# Editing a nanobody against an archaeal antitoxin domain protein

The target is an archaeal Antitoxin Xre/MbcA/ParS-like toxin-binding domain-containing protein.

Target sequence: MYIDDLLKQDKFKELDTFLSEEMHKYAGNDLVKQMLKIWESEASARNWFYSKIIALGNKRPYDFCKEGKIKEVSNLLGRIEHGVYS

Starting nanobody, numbered sequentially along the chain: QVQLQESGGGLVQPGGSLRLSCAASGRTDSTNAGSWFRQAPGKEREFVAVALQIGNKTFYADSVQGRFTVSRDDAKNTVYLQMNSLKPEDTAVYYCAININVTFTEDNLYWGQGTQVTVSS

Computed backbone of the complex, before any changes:
């Protein structure tokens, strides 16, 4: 059995469900809609939400949302969506 | 590069206990998940336990639920597996895996070399 098949077991689905529930809890509906518009899947949104981001001072969007700084995360997503890069 | 070293394996009688350790070194930003897998001779590698940083949440395979406890010491970059009430069926090489993201994929996991656990009279 390849490792990818092992990782599709029911226990990892429970893990994904938990991480999605935490994301929705702290991000709120509006930010989740914004993330899904940009990342186009729940899994990709989770991956971004829990990753350390240089633009957020090497903190996670999750960390910002737990501190109530949801607007800062929303502003970052707006910059990503509208091509404000470098 | 993350390097993992398991320790604590050995030979133990049925009903006994062992505590496995997995020390991480190198670039260890995180934080995301520490997990244990095992592989018996001639069998596929199987999931045993995972400890998430997020929510301090743990998940276990049904076969070990109530007997094994996974935990983390983030200050030491170490993941532990306390194994109690060991059975001959627990005999396997135990592998530590550290996830550098929250999504468990082959590309996101770093694996240790394995430590042998043998449960025999």
């Amino acid at each position: 059995m390849y490792i990818d098949d092992l990782l599709k077991q029911d226990k990892f689905k429970e893990l994904d469900t938990f991480l999605s529930e935490e994301m929705h809890k702290y991000a709120g509906n509006d930010l989740v809609k914004q993330m899904l518009k940009i990342w186009e899947s729940e899994a990709s949104a989770r991956n971004w939400f829990y990753s350390k981001i240089i633009a957020l001072g090497n903190k996670r969007p999750y960390d910002f949302c737990k501190e109530g700084k949801i607007k800062e995360v929303s502003n970052l997503l707006g910059r990503i969506e509208h091509g404000v890069y470098s | 590069q993350v390097q993992l070293q398991e320790s604590g394996g050995g030979l133990v009688q049925p009903g006994g206990s062992l505590r496995l350790s997995c020390a991480a070194s190198g670039r260890t930003d995180s934080t995301n998940a520490g997990s244990w897998f095992r592989q018996a001779p001639g069998k596929e590698r199987e999931f045993v336990a995972v400890a998430l940083q997020i929510g301090n949440k743990t998940f276990y395979a049904d076969s070990v639920q109530g007997r094994f406890t996974v935990s983390r010491d983030d200050a030491k970059n170490t993941v532990y597996l306390q194994m109690n009430s060991l059975k001959p069926e627990d005999t396997a090489v135990y592998y530590c895996a550290i996830n550098i993201n929250v999504t468990f994929t082959e590309d996101n996991l770093y694996w240790g070399q394995g430590t042998q656990v043998t449960v025999s009279s």

Nothing here is measured experimentally; all structures and effects on binding are computed predictions.

## Trial 1

Changing the binder's phenylalanine 104 to leucine, in CDR3, weakens predicted affinity. The ring packs against target Leu7, Phe12 and Leu15, whereas leucine misses Leu7, and binder Val50 also loses Leu15. This hydrophobic patch probably needs the larger side chain, and the starting sequence remains the working design.

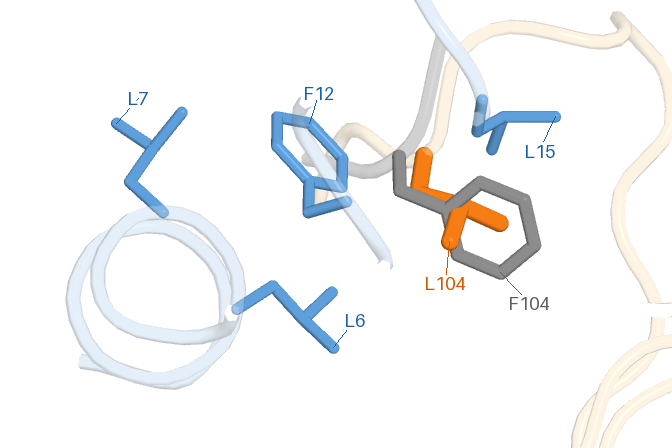
Phenylalanine 104 (gray, old) to leucine (orange, new), with target Leu7, Phe12 and Leu15 in blue. These views use one predicted model apiece and draw its polar contacts as dashes; the discussion ignores those that don't recur across predictions.

## Trial 2

When leucine 52 to lysine and glycine 55 to phenylalanine are introduced in CDR2, the predicted complex is far weaker. Leu52 rests on target Leu15 and Phe18, while Gly55 grazes Phe18 and Tyr62. The variant cannot be placed reliably, so buried charge and crowding are only possible explanations.

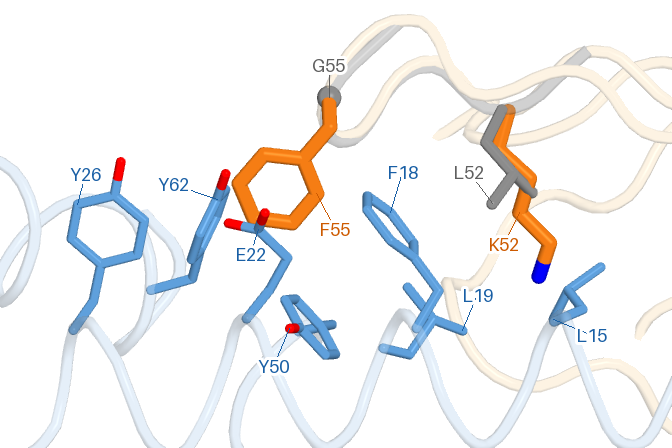
Leucine 52 to lysine and glycine 55 to phenylalanine, overlaid on the earlier pose near target Leu15, Phe18 and Tyr62.

## Trial 3

The variant with leucine 52 to arginine and phenylalanine 104 to serine is expected to bind far more weakly than the working design. Its pose is uncertain, but both edits replace hydrophobic partners of target Leu15 with polar groups, a likely mismatch.

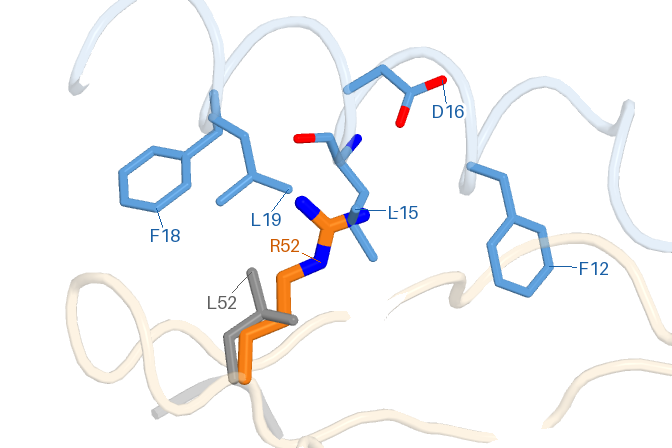
Leucine 52 to arginine, overlaid on the earlier pose near target Leu15 and Phe18.

## Trial 4

In the modelled complex, the leucine 52 to valine variant binds about as favorably as the working design. Valine keeps target Leu15 but loses Phe18, and binder Val50 loses Leu15. A smaller aliphatic residue seems tolerable, though Leu52 stays.

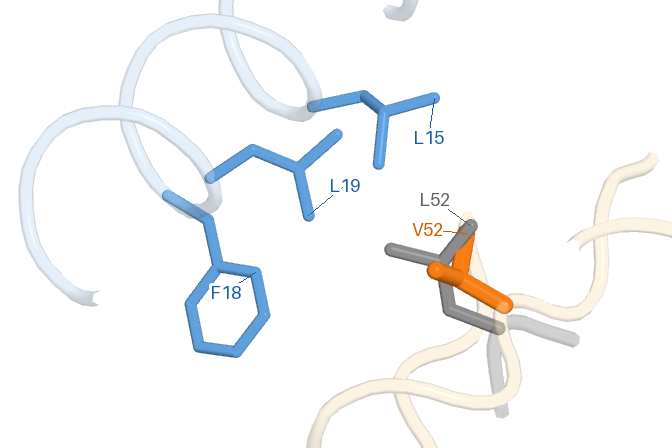
Leucine 52 to valine, with target Leu15, Phe18 and Leu19.

## Trial 5

If phenylalanine 59 to tyrosine in CDR2 and valine 102 to phenylalanine in CDR3 are introduced, the predicted verdict is impaired binding. Of target Glu14, Leu15 and Phe18, position 59 retains only Leu15. Position 102 meets target Leu19 and Tyr50 either way, so its added bulk finds no new partner. Either edit could be responsible.

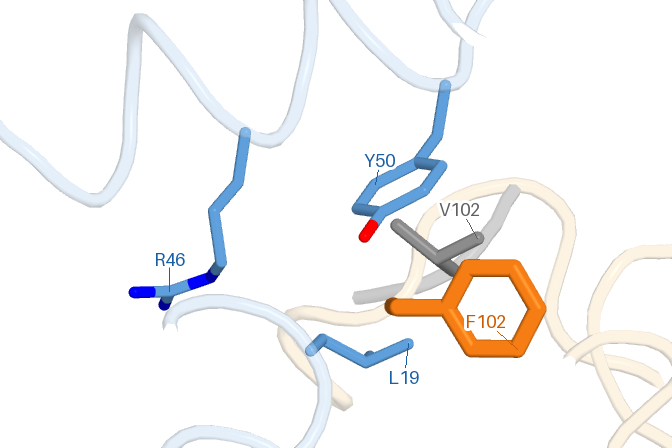
Valine 102 to phenylalanine, with target Leu19, Arg46 and Tyr50.

## Trial 6

Changing serine 30 to leucine in CDR1 and phenylalanine 59 to threonine improves predicted affinity. Ser30 skims target Lys52, Leu30 has no stable partner, and Thr59 keeps only target Leu15. The gain may arise elsewhere: binder Lys57 now meets target Leu15, Val102 meets target Arg46, and Glu106 forms a backbone hydrogen bond with target Asp4. Both edits enter the working design.

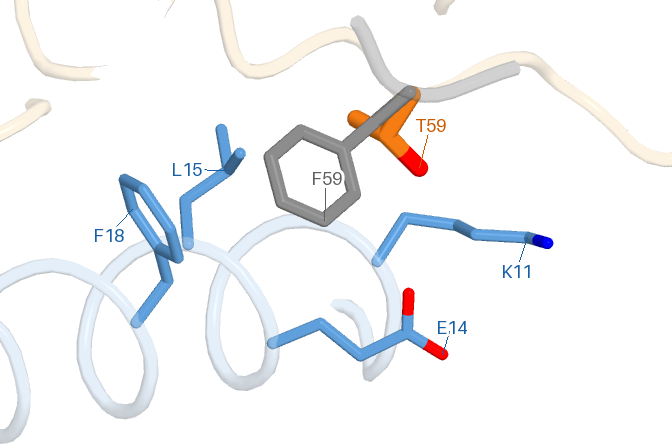
Phenylalanine 59 to threonine, with target Glu14, Leu15 and Phe18.

## Trial 7

When isoleucine 54 to asparagine is introduced in CDR2, the computed complex is much weaker. Ile54 nestles among target Leu19, Glu22, Tyr50 and Tyr62. No dependable pose emerges for the variant, plausibly because an amide is poorly suited to this largely nonpolar pocket.

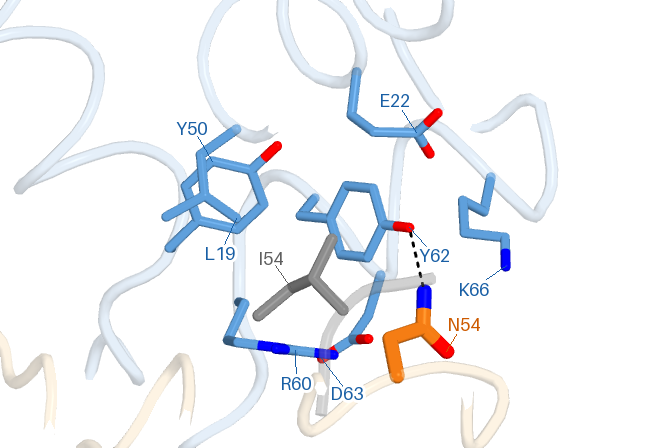
Isoleucine 54 to asparagine, with target Leu19, Glu22, Tyr50 and Tyr62.

## Trial 8

The variant with isoleucine 54 to valine and, in CDR3, leucine 109 to methionine is expected to bind more strongly. Val54 keeps target Leu19, Tyr50 and Tyr62 but drops Glu22, and Met109 covers target Leu7 as leucine does. These contacts do not explain the gain. Both edits are carried forward.

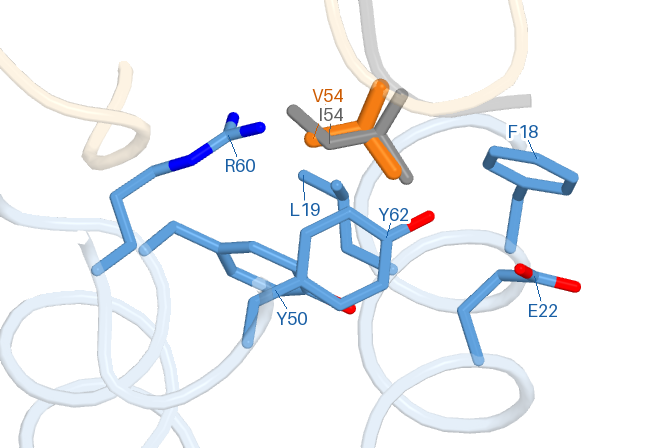
Isoleucine 54 to valine, with target Leu19, Tyr50 and Tyr62.

## Trial 9

As modelled, the glutamine 53 to leucine variant binds less favorably than the working design. This CDR2 glutamine hydrogen-bonds to target Arg60, which leucine only brushes. New contacts from binder Val102 and Thr103 to target Asn47 apparently fail to repay the loss.

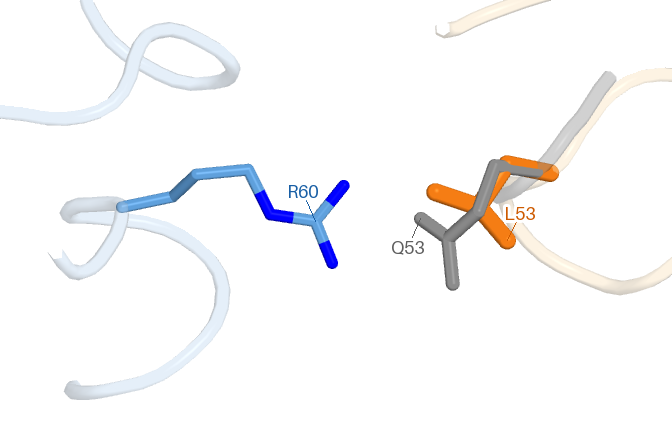
Glutamine 53 to leucine, with target Arg60.

## Trial 10

If leucine 52 to isoleucine and asparagine 101 to alanine are introduced, the prediction is poorer binding. Both isomers at 52 contact target Leu15, Phe18 and Leu19. In CDR3, alanine forfeits Asn101's hydrogen bond and packing with target Asn47, the likelier cause, although neither edit is tested alone.

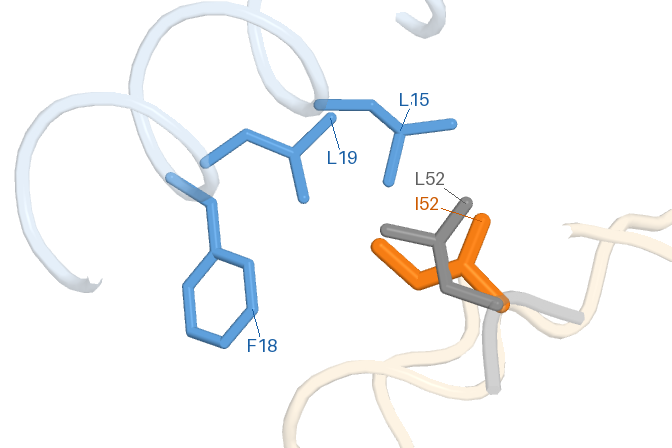
Leucine 52 to isoleucine, with target Leu15, Phe18 and Leu19.

## Trial 11

Changing glutamine 53 to glutamate leaves predicted affinity about the same. The hydrogen bond to target Arg60 becomes a salt bridge, whose attraction may be offset by the cost of stripping water from the charge. Gln53 stays.

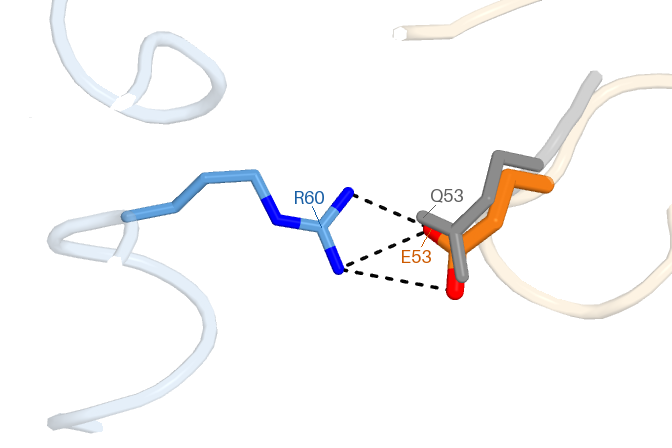
Glutamine 53 to glutamate, with target Arg60.

## Trial 12

When aspartate 29 to glutamate in CDR1 and phenylalanine 104 to serine are introduced, the predicted complex is far weaker. Position 29 loses its backbone hydrogen bond with target Lys52, and serine gives up the packing on target Leu7, Phe12 and Leu15. Binder Val102 also loses target Arg46, and Glu106 loses target Ile3 and Asp4. This loosening of CDR3 probably outweighs new hydrogen bonds from binder Asn32 to target Tyr50 and Arg60.

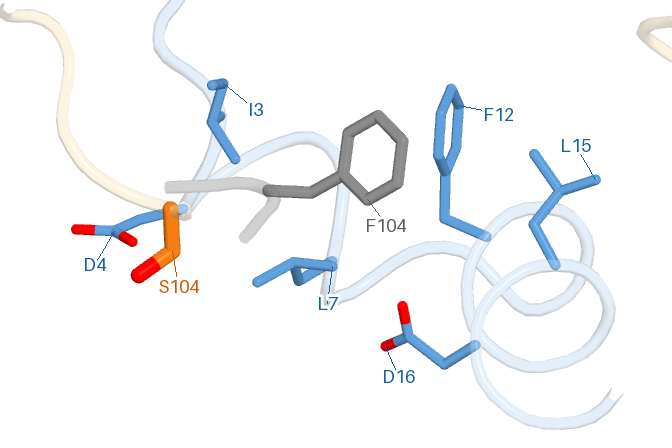
Phenylalanine 104 to serine, with target Leu7, Phe12 and Leu15.

## Trial 13

The variant with leucine 52 to phenylalanine and threonine 105 to tyrosine is expected to bind much more weakly. Leu52 fits against target Leu15, Phe18 and Leu19, while Thr105 in CDR3 lightly touches target Asp4 and Leu7. Either ring might crowd the interface, but there is no trustworthy pose to show it.

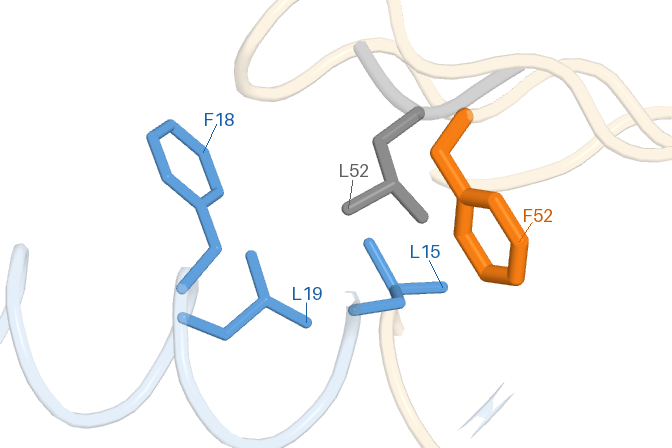
Leucine 52 to phenylalanine, with target Leu15, Phe18 and Leu19.

## Trial 14

In the computed complex, the variant with aspartate 29 to glutamate and asparagine 32 to lysine binds on par with the working design. Glu29 again loses the bond to target Lys52. Perhaps in compensation, CDR1 position 32 goes from glancing contact to a hydrogen bond with the target's Tyr50 backbone, and binder Val102 engages target Asn47. Neither edit is kept, but the result points to Ser104 as the main liability in trial 12.

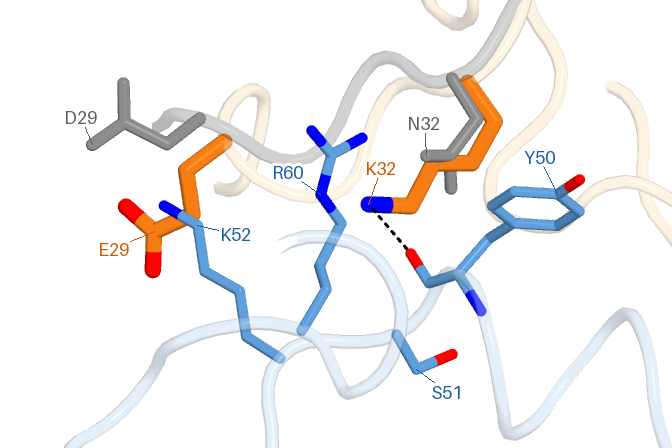
Aspartate 29 to glutamate and asparagine 32 to lysine, with target Tyr50, Lys52 and Arg60.

## Trial 15

If leucine 52 to proline and threonine 59 to aspartate are introduced, the predicted verdict is severely impaired binding. Both original residues lean on target Leu15, and the variant's placement is unresolved. Proline may distort CDR2, and aspartate would put charge beside a nonpolar surface.

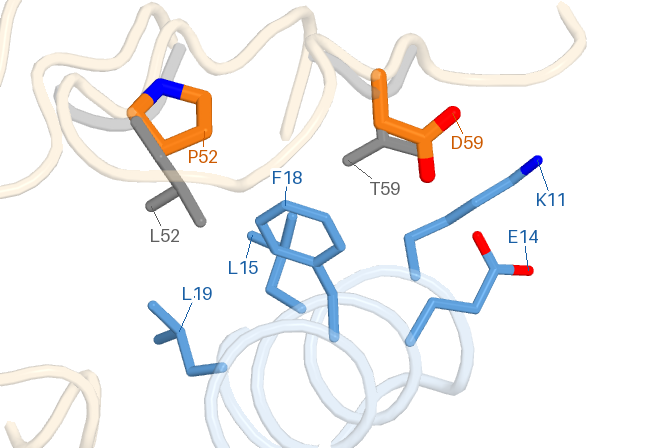
Leucine 52 to proline and threonine 59 to aspartate, overlaid on the earlier pose near target Glu14, Leu15 and Phe18.

## Trial 16

Changing glutamine 53 to leucine and methionine 109 to leucine weakens predicted affinity. Position 109 still contacts target Leu7, while the hydrogen bond to target Arg60 disappears. Trial 9 suggests that this loss is explanation enough.

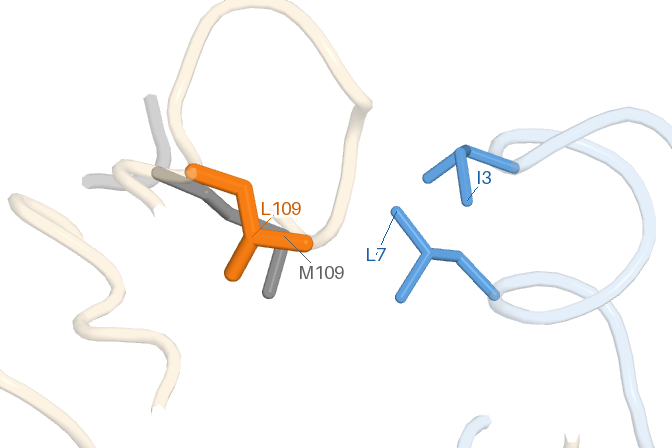
Methionine 109 to leucine, with target Ile3 and Leu7.

## Trial 17

When leucine 52 to arginine and lysine 57 to leucine are introduced, the modelled complex is far weaker. Both original CDR2 residues lie against target Leu15 and Phe18. As in the other trials with a positive charge at 52, no convincing pose results, suggesting that this patch tolerates it poorly.

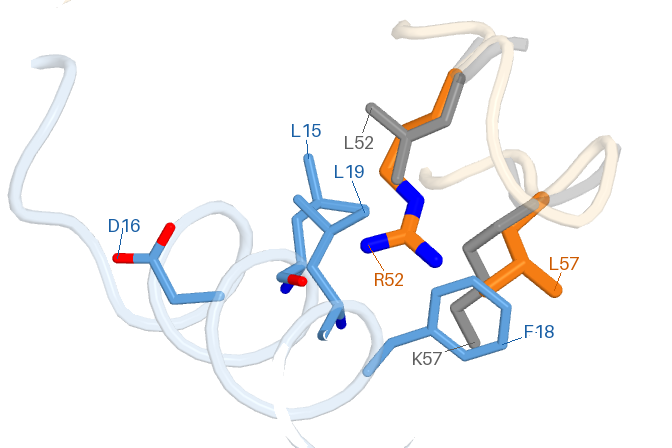
Leucine 52 to arginine and lysine 57 to leucine, overlaid on the earlier pose near target Leu15 and Phe18.

## Trial 18

The variant with valine 54 to methionine and methionine 109 to isoleucine is expected to bind far more weakly. Val54 sits among target Leu19, Tyr50 and Tyr62, and Met109 on target Leu7; the new contacts cannot be assigned. Both replacements are hydrophobic, so length or branching is the probable difficulty.

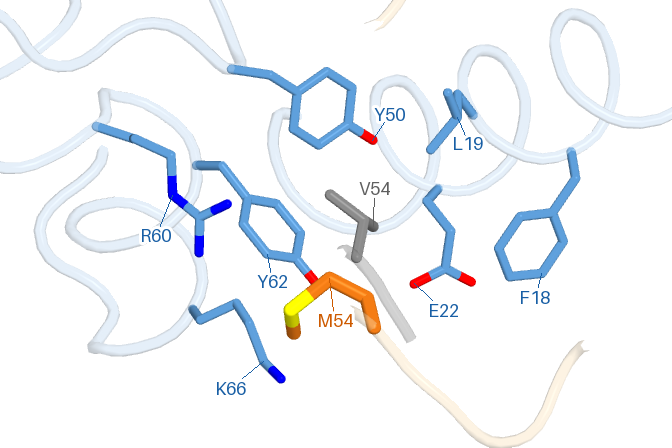
Valine 54 to methionine, with target Leu19, Tyr50 and Tyr62.

## Trial 19

As modelled, the isoleucine 100 to tyrosine variant binds more favorably than the working design. Ile100 in CDR3 has no lasting target contact, and tyrosine only grazes target Lys52. The benefit seems indirect: binder Asp29 gains packing and a salt bridge with that lysine, and binder Leu30 gains a backbone hydrogen bond to it. The edit is kept.

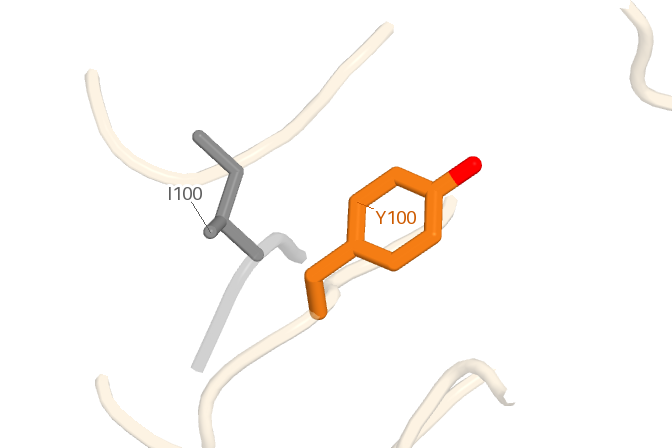
Isoleucine 100 to tyrosine, with no target residue near enough to draw.

## The final design

The best design carries serine 30 to leucine, isoleucine 54 to valine, phenylalanine 59 to threonine, isoleucine 100 to tyrosine and leucine 109 to methionine. It is predicted to bind far better than the start, with a confidently modelled interface.

Final sequence: QVQLQESGGGLVQPGGSLRLSCAASGRTDLTNAGSWFRQAPGKEREFVAVALQVGNKTTYADSVQGRFTVSRDDAKNTVYLQMNSLKPEDTAVYYCAINYNVTFTEDNMYWGQGTQVTVSS

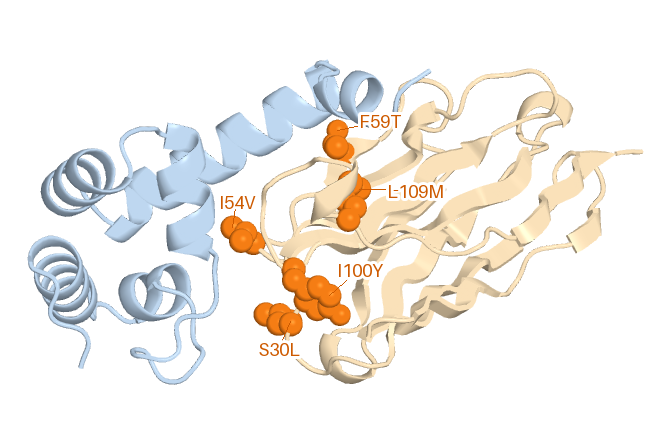
The final complex, with the target pale blue, the binder pale orange and the changed side chains as orange spheres.

## What this target wants

The predictions favor closely fitted hydrophobic side chains: phenylalanine at binder position 104 against target Phe12 and Leu15, leucine or valine at 52 beside target Leu15, and valine or isoleucine at 54 among target Leu19, Tyr50 and Tyr62. Binder framework residues Phe37, Phe47 and Trp111 extend this surface, though no trial tests them.

Around this core, they favor glutamine or glutamate at 53 to pair with target Arg60, and tyrosine at 100, which appears to help CDR1 engage target Lys52. Binder Leu30 with Thr59, and Val54 with Met109, show gains only as pairs.

They disfavor shrinking residue 104, placing asparagine at 54 and removing the hydrogen bond at 53. On the weaker evidence of paired edits, they also argue against positive charge, an aromatic ring or proline at 52, methionine at 54 and alanine at 101.